Substitutions in an antibody Fv directed at a DUF433 protein

The target was a bacterial DUF433 domain-containing protein: MNAPQPPVVTSSPDILGGTAVFAGTRVPVQTLMEYLEGGETIDDFLEGFPTVTREQVVAYLHANQQG

The starting binder was an antibody Fv: VH: EVQLVESGGGLVQPGGSLRLSCAASGFTFSGAAMNWVRQAPGKGLEWVGEIFSSDDYTTTHYAESVKGRFTISRDDSKNSLYLQMNSLKTEDTAVYYCARLPRWGDGDPDDPLFMDPWGQGTTVTVSS VL: DIVMTQTPLSLSVTPGQPASISCKSSQSLRLAIGIDTLNWVLQKPGQSPQRLIYEASNRASGVPDRFSGSGSGTDFTLKISRVEAEDVGVYYCMQGRDLPTFGQGTKLEIK

Predicted starting complex, target first:
Amino acid sequence: MNAPQPPVVTSSPDILGGTAVFAGTRVPVQTLMEYLEGGETIDDFLEGFPTVTREQVVAYLHANQQG
Amino acid sequence: EVQLVESGGGLVQPGGSLRLSCAASGFTFSGAAMNWVRQAPGKGLEWVGEIFSSDDYTTTHYAESVKGRFTISRDDSKNSLYLQMNSLKTEDTAVYYCARLPRWGDGDPDDPLFMDPWGQGTTVTVSS
Amino acid sequence: DIVMTQTPLSLSVTPGQPASISCKSSQSLRLAIGIDTLNWVLQKPGQSPQRLIYEASNRASGVPDRFSGSGSGTDFTLKISRVEAEDVGVYYCMQGRDLPTFGQGTKLEIK
Repeated sequence: MNAPQPPVVTSSPDILGGTAVFAGTRVPVQTLMEYLEGGETIDDFLEGFPTVTREQVVAYLHANQQG
Repeated sequence: EVQLVESGGGLVQPGGSLRLSCAASGFTFSGAAMNWVRQAPGKGLEWVGEIFSSDDYTTTHYAESVKGRFTISRDDSKNSLYLQMNSLKTEDTAVYYCARLPRWGDGDPDDPLFMDPWGQGTTVTVSS
Repeated sequence: DIVMTQTPLSLSVTPGQPASISCKSSQSLRLAIGIDTLNWVLQKPGQSPQRLIYEASNRASGVPDRFSGSGSGTDFTLKISRVEAEDVGVYYCMQGRDLPTFGQGTKLEIK
């Protein structure tokens, strides 16, 4: 039995007024989506936001595709 | 009022270790992202690392120049921040500050904490 | 890492005259929502640093209006319209997009 996966996204009223961020960071998940919609790569995003991991980005995108 | 007070600096030989402390008061320390910044003699400011804790998460990040040698920790019950420095090099000689640094969306611009309290610094000298 | 490059590295100004400091970043500091994550910080002699400008152009509380910030993306400027004696110190640009980095600093002196 696998351990429960930690959440990829959190929100707190103390972080950007409750904006959804990647867990353990202050980086909004919407910022990733806007980078990708603007034609930037995941590598470009990760270089600019080093507190976010590739695993978090991939997990977020997979969860978004499923629902 | 808001205070940050560093301690633990001193003279150490290359390869040695030191542990710095930062005592905080006057703000809600739990949940704040806390940083170490250093300034070598006659040089500019260099970010060393941060520790961020919220609810179920504690994360640390380090400048490449100290990664693997320095460890940041915190004790929220004592409002204290720590920097464990191992395998010290002469280039680690600096005044070390603890600070809350401005980041995108971090805080209210009218909040006294938004003025980014820094400690007075503690001096580390690494010399043979 | 985002590299921040300041010019000039030192500046000697007659009181009452303007001063201008440039800061360039190796990557855009602009978020997709249009905010530039650039700060200007002053370290006066013998003091800890204090923030002057946030989000490229907004003055922090208590900062005189003779200080102004401008620019976007990778090119930013701090201007002091009339330098006063209390303005001496070292000025840093600092990016706060995610993990912070500092420029090298610009030392301002009165002559």

Heavy- and light-chain residues carry the prefixes H: and L:, and target residues carry none. Numbering is sequential along each chain. All structures and outcomes were computed, and none was tested experimentally.

The site consisted mostly of loops, including the hydrophobic pair I15 and L16, a stretch from F22 to P28 containing the positively charged R26, and F49, P50 and T51. Helices contributed Q30, T31, E34, Y35 and G48. Each design was made from and compared with the best so far, called the working design.

1. The first design carried H:F52E + H:G105F. H:F52, in CDR-H2, had packed against I15 and G24, while H:G105, in CDR-H3, had grazed L16. The predicted effect was strongly negative, and the starting Fv was retained. No reliable binding arrangement emerged, so the cost of replacing an aromatic ring with a charge could not be separated from that of enlarging a glycine.

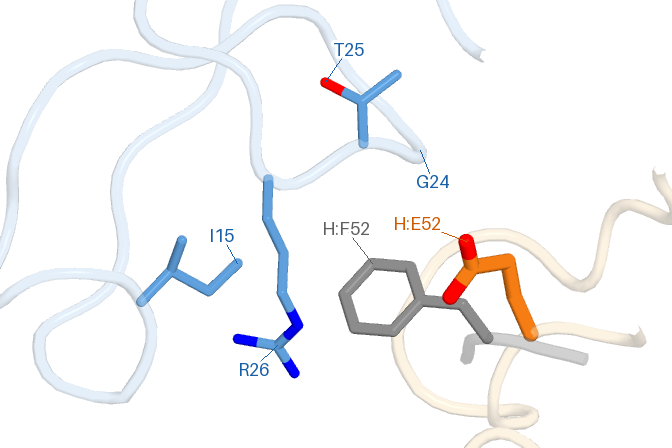
H:F52E beside target I15, G24, T25 and R26, with the old side chain gray, the new one orange and target residues blue. Only one of the repeated predictions is pictured each time, with dashes for its possible hydrogen bonds; only those that persist from model to model count as bonds in the text.

2. H:D106P + L:D36N replaced two aspartates, the first lightly touching R26 and the second without a lasting contact. The score was essentially unchanged, and neither substitution was kept. Neither new residue engaged the target, suggesting that these charges mattered little.

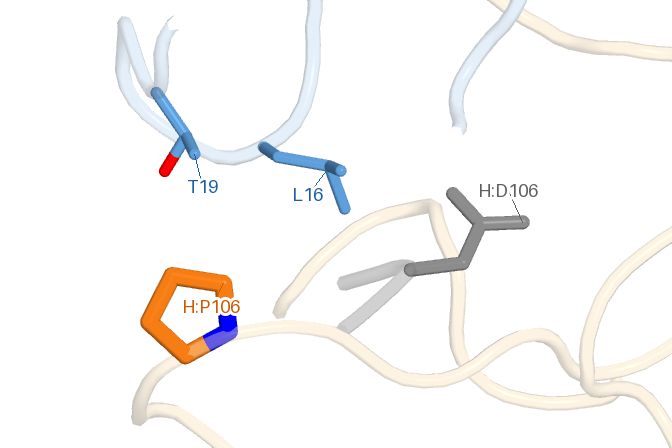
H:D106P near target L16 and T19, with the old binder superimposed on the new pose.

3. H:R103I + H:P112D altered CDR-H3, where H:R103 had lain against the similarly charged R26 and H:P112 had made no stable contact. The predicted effect was neutral, and the pair was set aside. The binder shifted, neither new residue held the target, and L:R97 lost its hydrogen bond to Y35. Lost contacts may have offset any relief from repulsion.

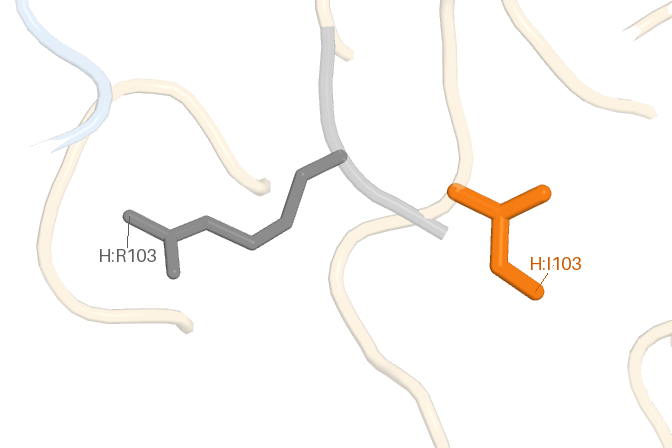
H:R103I, with the old binder superimposed on the new pose and no target residue near enough to draw.

4. H:R103M + L:L31F replaced the same arginine and a CDR-L1 leucine that had touched F49. This design was superior by the score and became the working design. H:M103 still packed against R26, L:F31 reached P28 and T31 as well as F49, and L:Q27 gained hydrogen bonds to Y35 and the D44 backbone. Methionine plausibly preserved packing without repulsion while the ring covered more surface, although neither was tested alone.

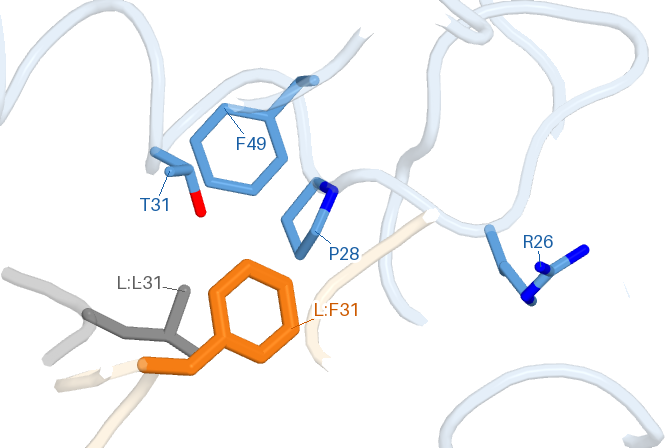
L:L31F among target R26, P28, T31 and F49.

5. H:Y57T + L:F31Y changed two aromatic residues, the first resting on T10, A23 and G24 and the second on P28, T31 and F49. Predicted binding stayed about level, so the working design stood. H:T57 lost the tyrosine's contacts, while L:Y31 kept P28 and hydrogen-bonded to the R26 backbone. The new bond may have compensated for reduced packing.

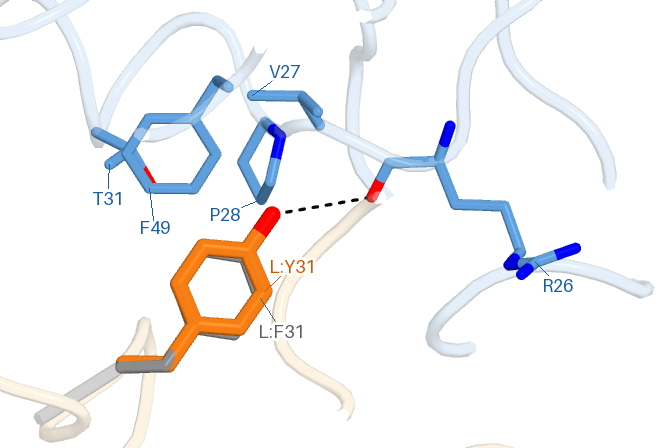
L:F31Y with target R26, V27, P28, T31 and F49.

6. L:R97M + L:L99Q lay in CDR-L3. The arginine had hydrogen-bonded to Y35 and the G48 backbone and touched F49, and the leucine had rested on P50 and T51. The pair was expected neither to help nor to hurt and was not kept. Both new residues preserved the packing, and H:H61 gained a bond to the G24 backbone. The arginine's hydrogen bonds thus appeared replaceable in this setting.

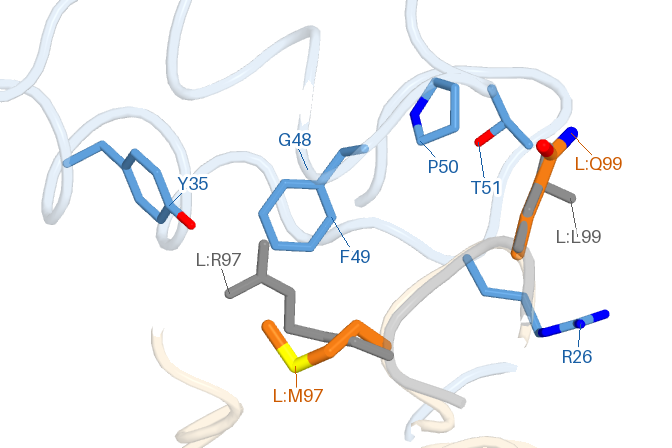
L:R97M + L:L99Q near target Y35, G48, F49, P50 and T51.

7. H:P102V + L:G96L changed residues in CDR-H3 and CDR-L3 that had no persistent target contact. The pair was predicted to strengthen binding and was carried forward. The L:L96 backbone hydrogen-bonded to R26. H:V102 remained out of contact, but its neighbors H:L101 and H:M103 gained packing against R26 and I15, respectively. Proline restricts a backbone and glycine frees it, so replacing them may have settled the loops into a better shape.

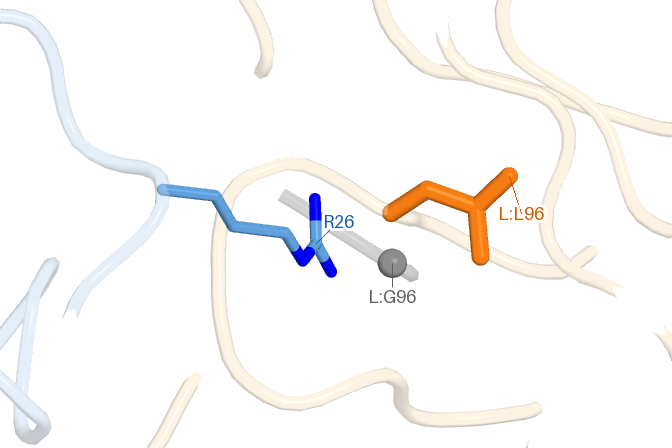
L:G96L beside target R26.

8. In H:W104F + H:D106G, the tryptophan had only brushed L16 and G17, and the aspartate had no steady partner. The design was inferior by the score and was discarded. H:F104 packed against L16 and H:G106 grazed P13, but the L:F31 backbone lost a hydrogen bond to T31. With other contacts gained, the interface offered no clear explanation.

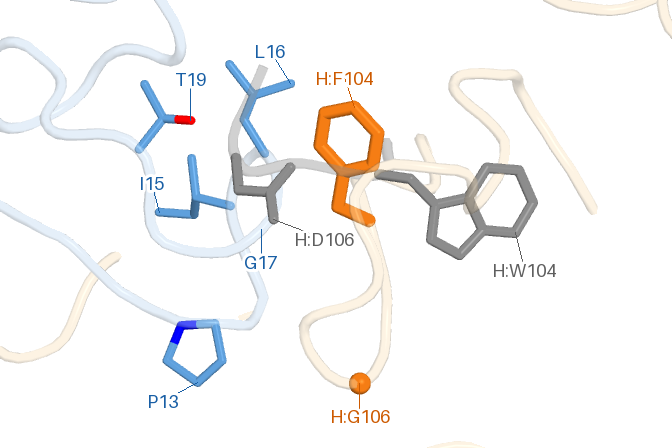
H:W104F + H:D106G near target P13, I15, L16, G17 and T19.

9. H:L101D + H:D106T replaced the leucine lying against R26 and the same unengaged aspartate. The pair was expected to hurt and was dropped. H:D101 formed a salt bridge with R26 and H:T106 stayed out of contact, while the hydrogen bonds from L:L96 to R26 and from H:H61 to G24 disappeared. Charged groups must shed water to pair, and the bridge may not have repaid that cost and the lost bonds.

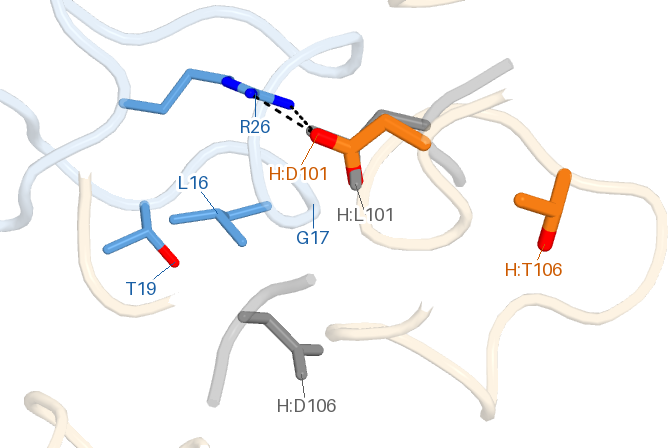
H:L101D + H:D106T with target L16, G17, T19 and R26.

10. L:Q27N + L:L99F changed a glutamine that had skimmed D44, E47 and G48 and the leucine on P50 and T51. The predicted effect was negative, leaving the working design in place. L:N27 had no steady contact, whereas L:F99 kept both partners. The shorter amide or the bulkier ring may have fitted less well, but the contacts did not settle which.

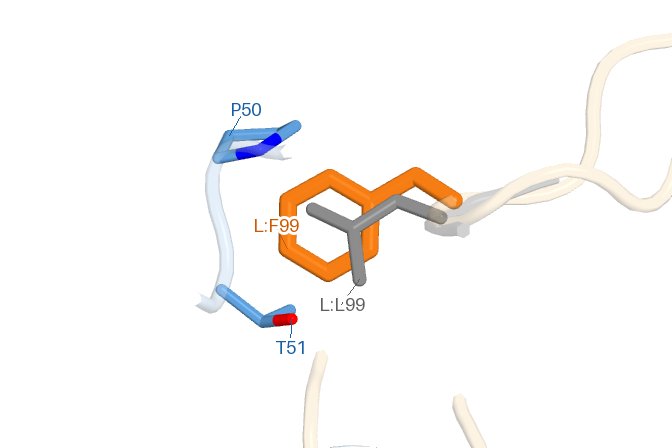
L:L99F beside target P50 and T51.

11. H:T58Y + L:I33D altered positions in CDR-H2 and CDR-L1 that had made no lasting contact. The predicted effect was positive, and this became the working design. L:D33 hydrogen-bonded to Q30 and, through its backbone, to E34, despite their like charges. H:Y58 did not engage the target, but nearby H:D55 gained a bond to S12 and H:F52 exchanged I15 for G24. Either the new light-chain bonds or an adjustment of CDR-H2 could have been responsible.

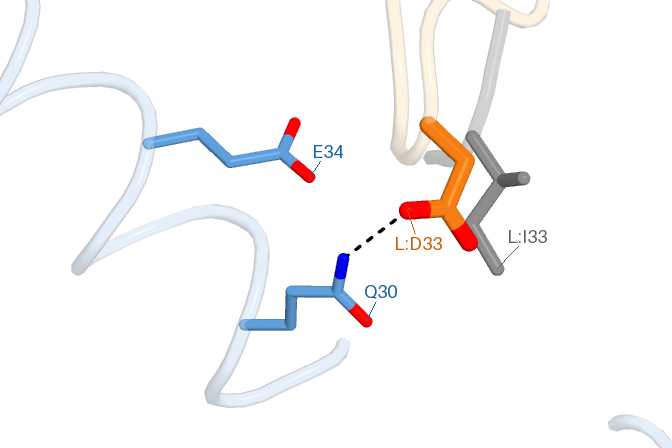
L:I33D beside target Q30 and E34.

12. H:F114K + H:D116S changed the end of CDR-H3, where neither residue had steadily touched the target. The design was far inferior by the score and was rejected. The new residues were also out of contact, yet interactions changed elsewhere: H:D55 lost its bond to S12 and H:D56 its packing against I15. The original residues may have supported the loop or the pairing of the two chains.

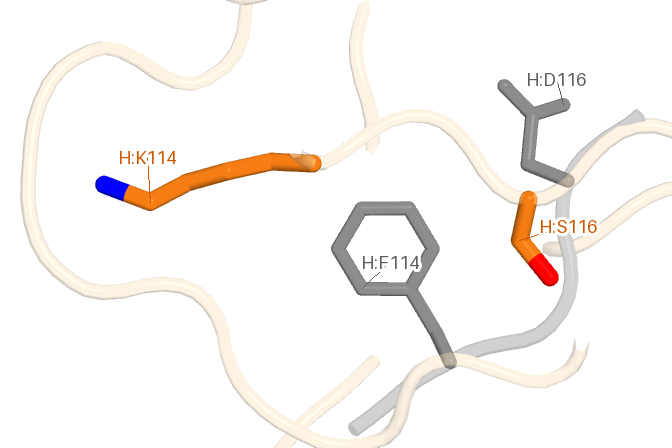
H:F114K + H:D116S, with the old binder superimposed on the new pose and no target residue within drawing range.

13. In H:G31N + H:L113Y, the CDR-H1 glycine had grazed D14, and the CDR-H3 leucine L16 and R26. The pair was predicted to weaken binding and was not adopted. H:N31 remained marginal, while H:Y113 packed against L16 and hydrogen-bonded to R26. H:F52 lost G24 and H:D55 lost S12, however, so accommodating the changes may have cost more than the new contacts supplied.

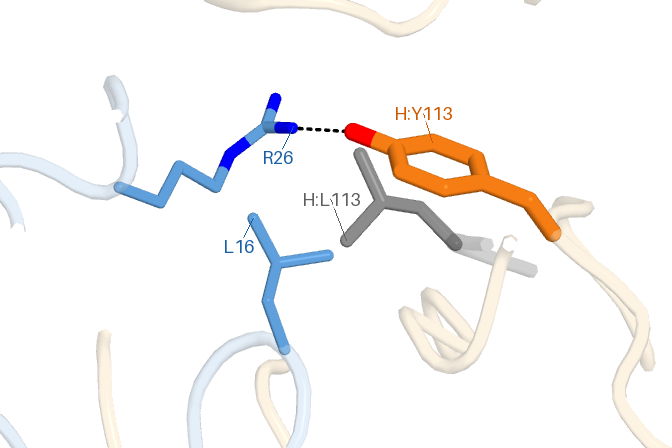
H:L113Y with target L16 and R26.

14. L:R30I + L:D33Q replaced an arginine lightly touching Y35 and F49 and the aspartate bonded to Q30 and E34. The score hardly moved, and the working design was retained. L:I30 made no stable contact, and L:Q33 merely brushed E34. Removing the repulsion may have balanced the lost bonds, or those bonds may have contributed little.

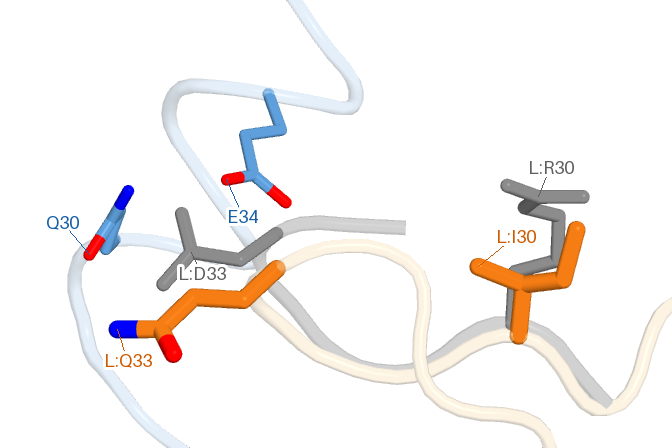
L:R30I + L:D33Q near target Q30 and E34.

15. H:D56L + H:M103V came next. The aspartate had packed against I15 and G24 and hydrogen-bonded to the G24 and T25 backbone. The methionine had contacted I15, L16 and R26, with a backbone-to-backbone bond to L16. The pair was expected to hurt greatly and was discarded. Each new residue touched only I15. Leucine's side chain cannot form hydrogen bonds, and the short, branched valine probably lacked methionine's reach.

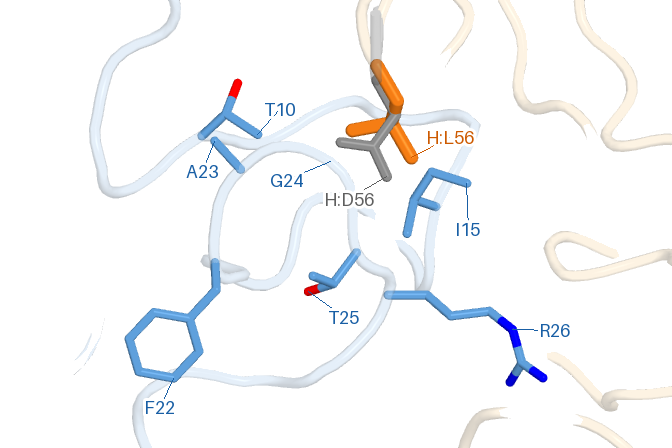
H:D56L among target I15, A23, G24, T25 and R26.

16. In H:F52Q + L:D98N, the ring had covered G24, T25 and R26. The aspartate had packed against F49, P50 and T51, bonding to the T51 side chain and backbone and, through its own backbone, to R26. The design was inferior by the score and was dropped. H:Q52 only grazed G24. L:N98 kept the R26 bond and gained one to the G48 backbone, but left F49 through T51. Loss of either patch could explain the decline.

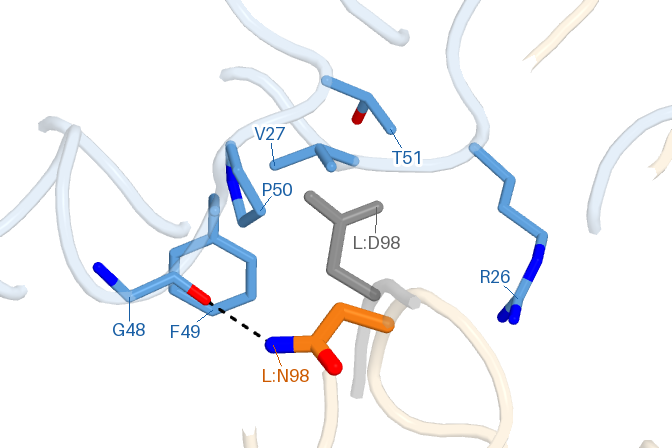
L:D98N with target R26, G48, F49, P50 and T51.

17. H:D56Y + L:P100N replaced the aspartate bonded to G24 and T25 and a CDR-L3 proline just touching R26. The predicted effect was strongly negative, and neither was kept. H:Y56 packed broadly against I15 and G24 through R26, and L:N100 hydrogen-bonded to R26. As with leucine in design 15, however, the bonds to the target backbone vanished, suggesting that packing could not replace them. Losing proline's rigidity may also have contributed.

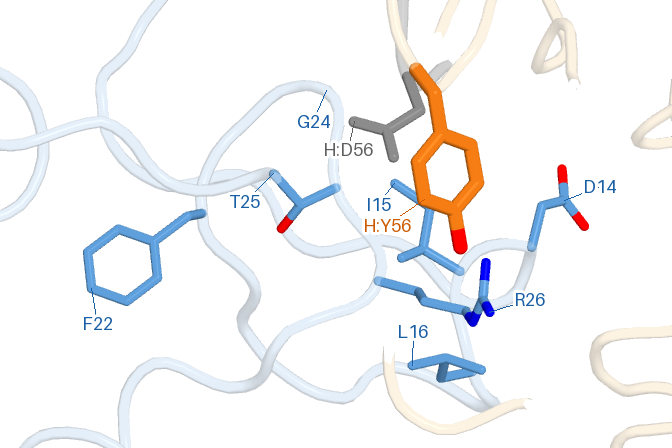
H:D56Y among target D14, I15, G24, T25 and R26.

18. H:F52P + L:L99D changed the ring lying over G24 through R26 and the leucine on P50 and T51. The pair was predicted to weaken binding sharply and was rejected. The binder shifted, H:P52 lost contact, L:D99 retained only P50, and the bonds from H:D55 to S12 and H:D56 to G24 disappeared. Proline may have distorted CDR-H2, and aspartate may have been too short or too charged for its position.

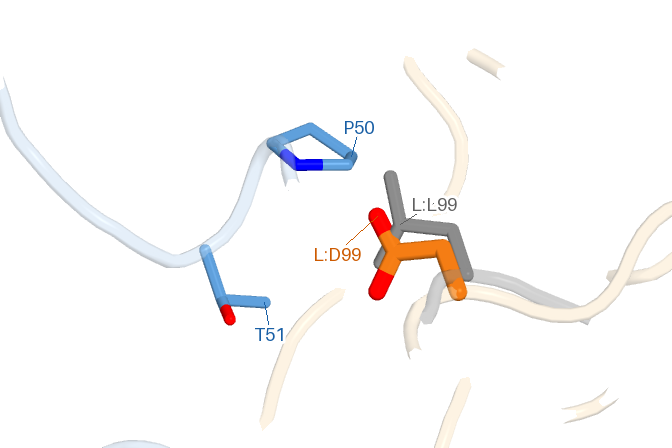
L:L99D beside target P50 and T51.

Design 11 was the best overall and was far superior to the start by the score, with a confidently predicted interface. It carried H:T58Y + H:P102V + H:R103M + L:L31F + L:I33D + L:G96L.

Its sequence was: VH: EVQLVESGGGLVQPGGSLRLSCAASGFTFSGAAMNWVRQAPGKGLEWVGEIFSSDDYYTTHYAESVKGRFTISRDDSKNSLYLQMNSLKTEDTAVYYCARLVMWGDGDPDDPLFMDPWGQGTTVTVSS VL: DIVMTQTPLSLSVTPGQPASISCKSSQSLRFADGIDTLNWVLQKPGQSPQRLIYEASNRASGVPDRFSGSGSGTDFTLKISRVEAEDVGVYYCMQLRDLPTFGQGTKLEIK

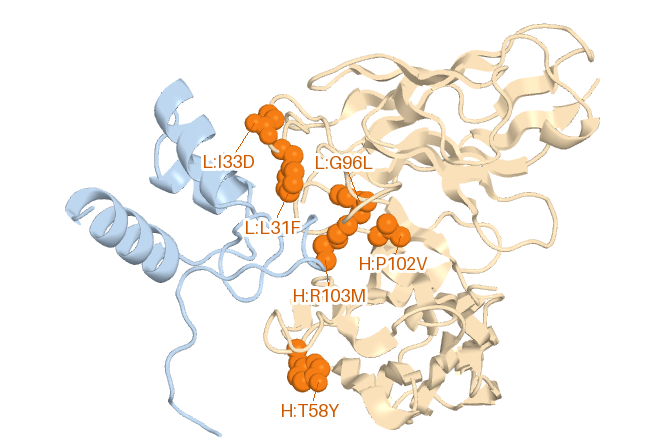
The final complex, with the target pale blue, the binder pale orange and side chains differing from the start as orange spheres.

Because substitutions came in pairs, preferences at single positions remained inferences. Around R26, the predictions favored uncharged packing from an aromatic H:F52, an aliphatic H:L101 and a long, flexible H:M103 that also reached I15 and L16, supported by backbone hydrogen bonds from L:L96 and L:D98. They favored aspartates where the target offered backbone hydrogen bonds, with H:D56 at G24 and T25 and L:D98 at T51. An aromatic ring at L:31 suited P28, and leucine or glutamine at L:99 suited P50 and T51. Positions H:57, L:33 and L:97 tolerated the alternatives tried.

The predictions disfavored designs that removed the H:F52 ring, replaced H:D56 or L:D98, or changed H:F114 and H:D116 at the end of CDR-H3. They also disfavored designs that added a side-chain salt bridge or hydrogen bond to R26 at the expense of established contacts.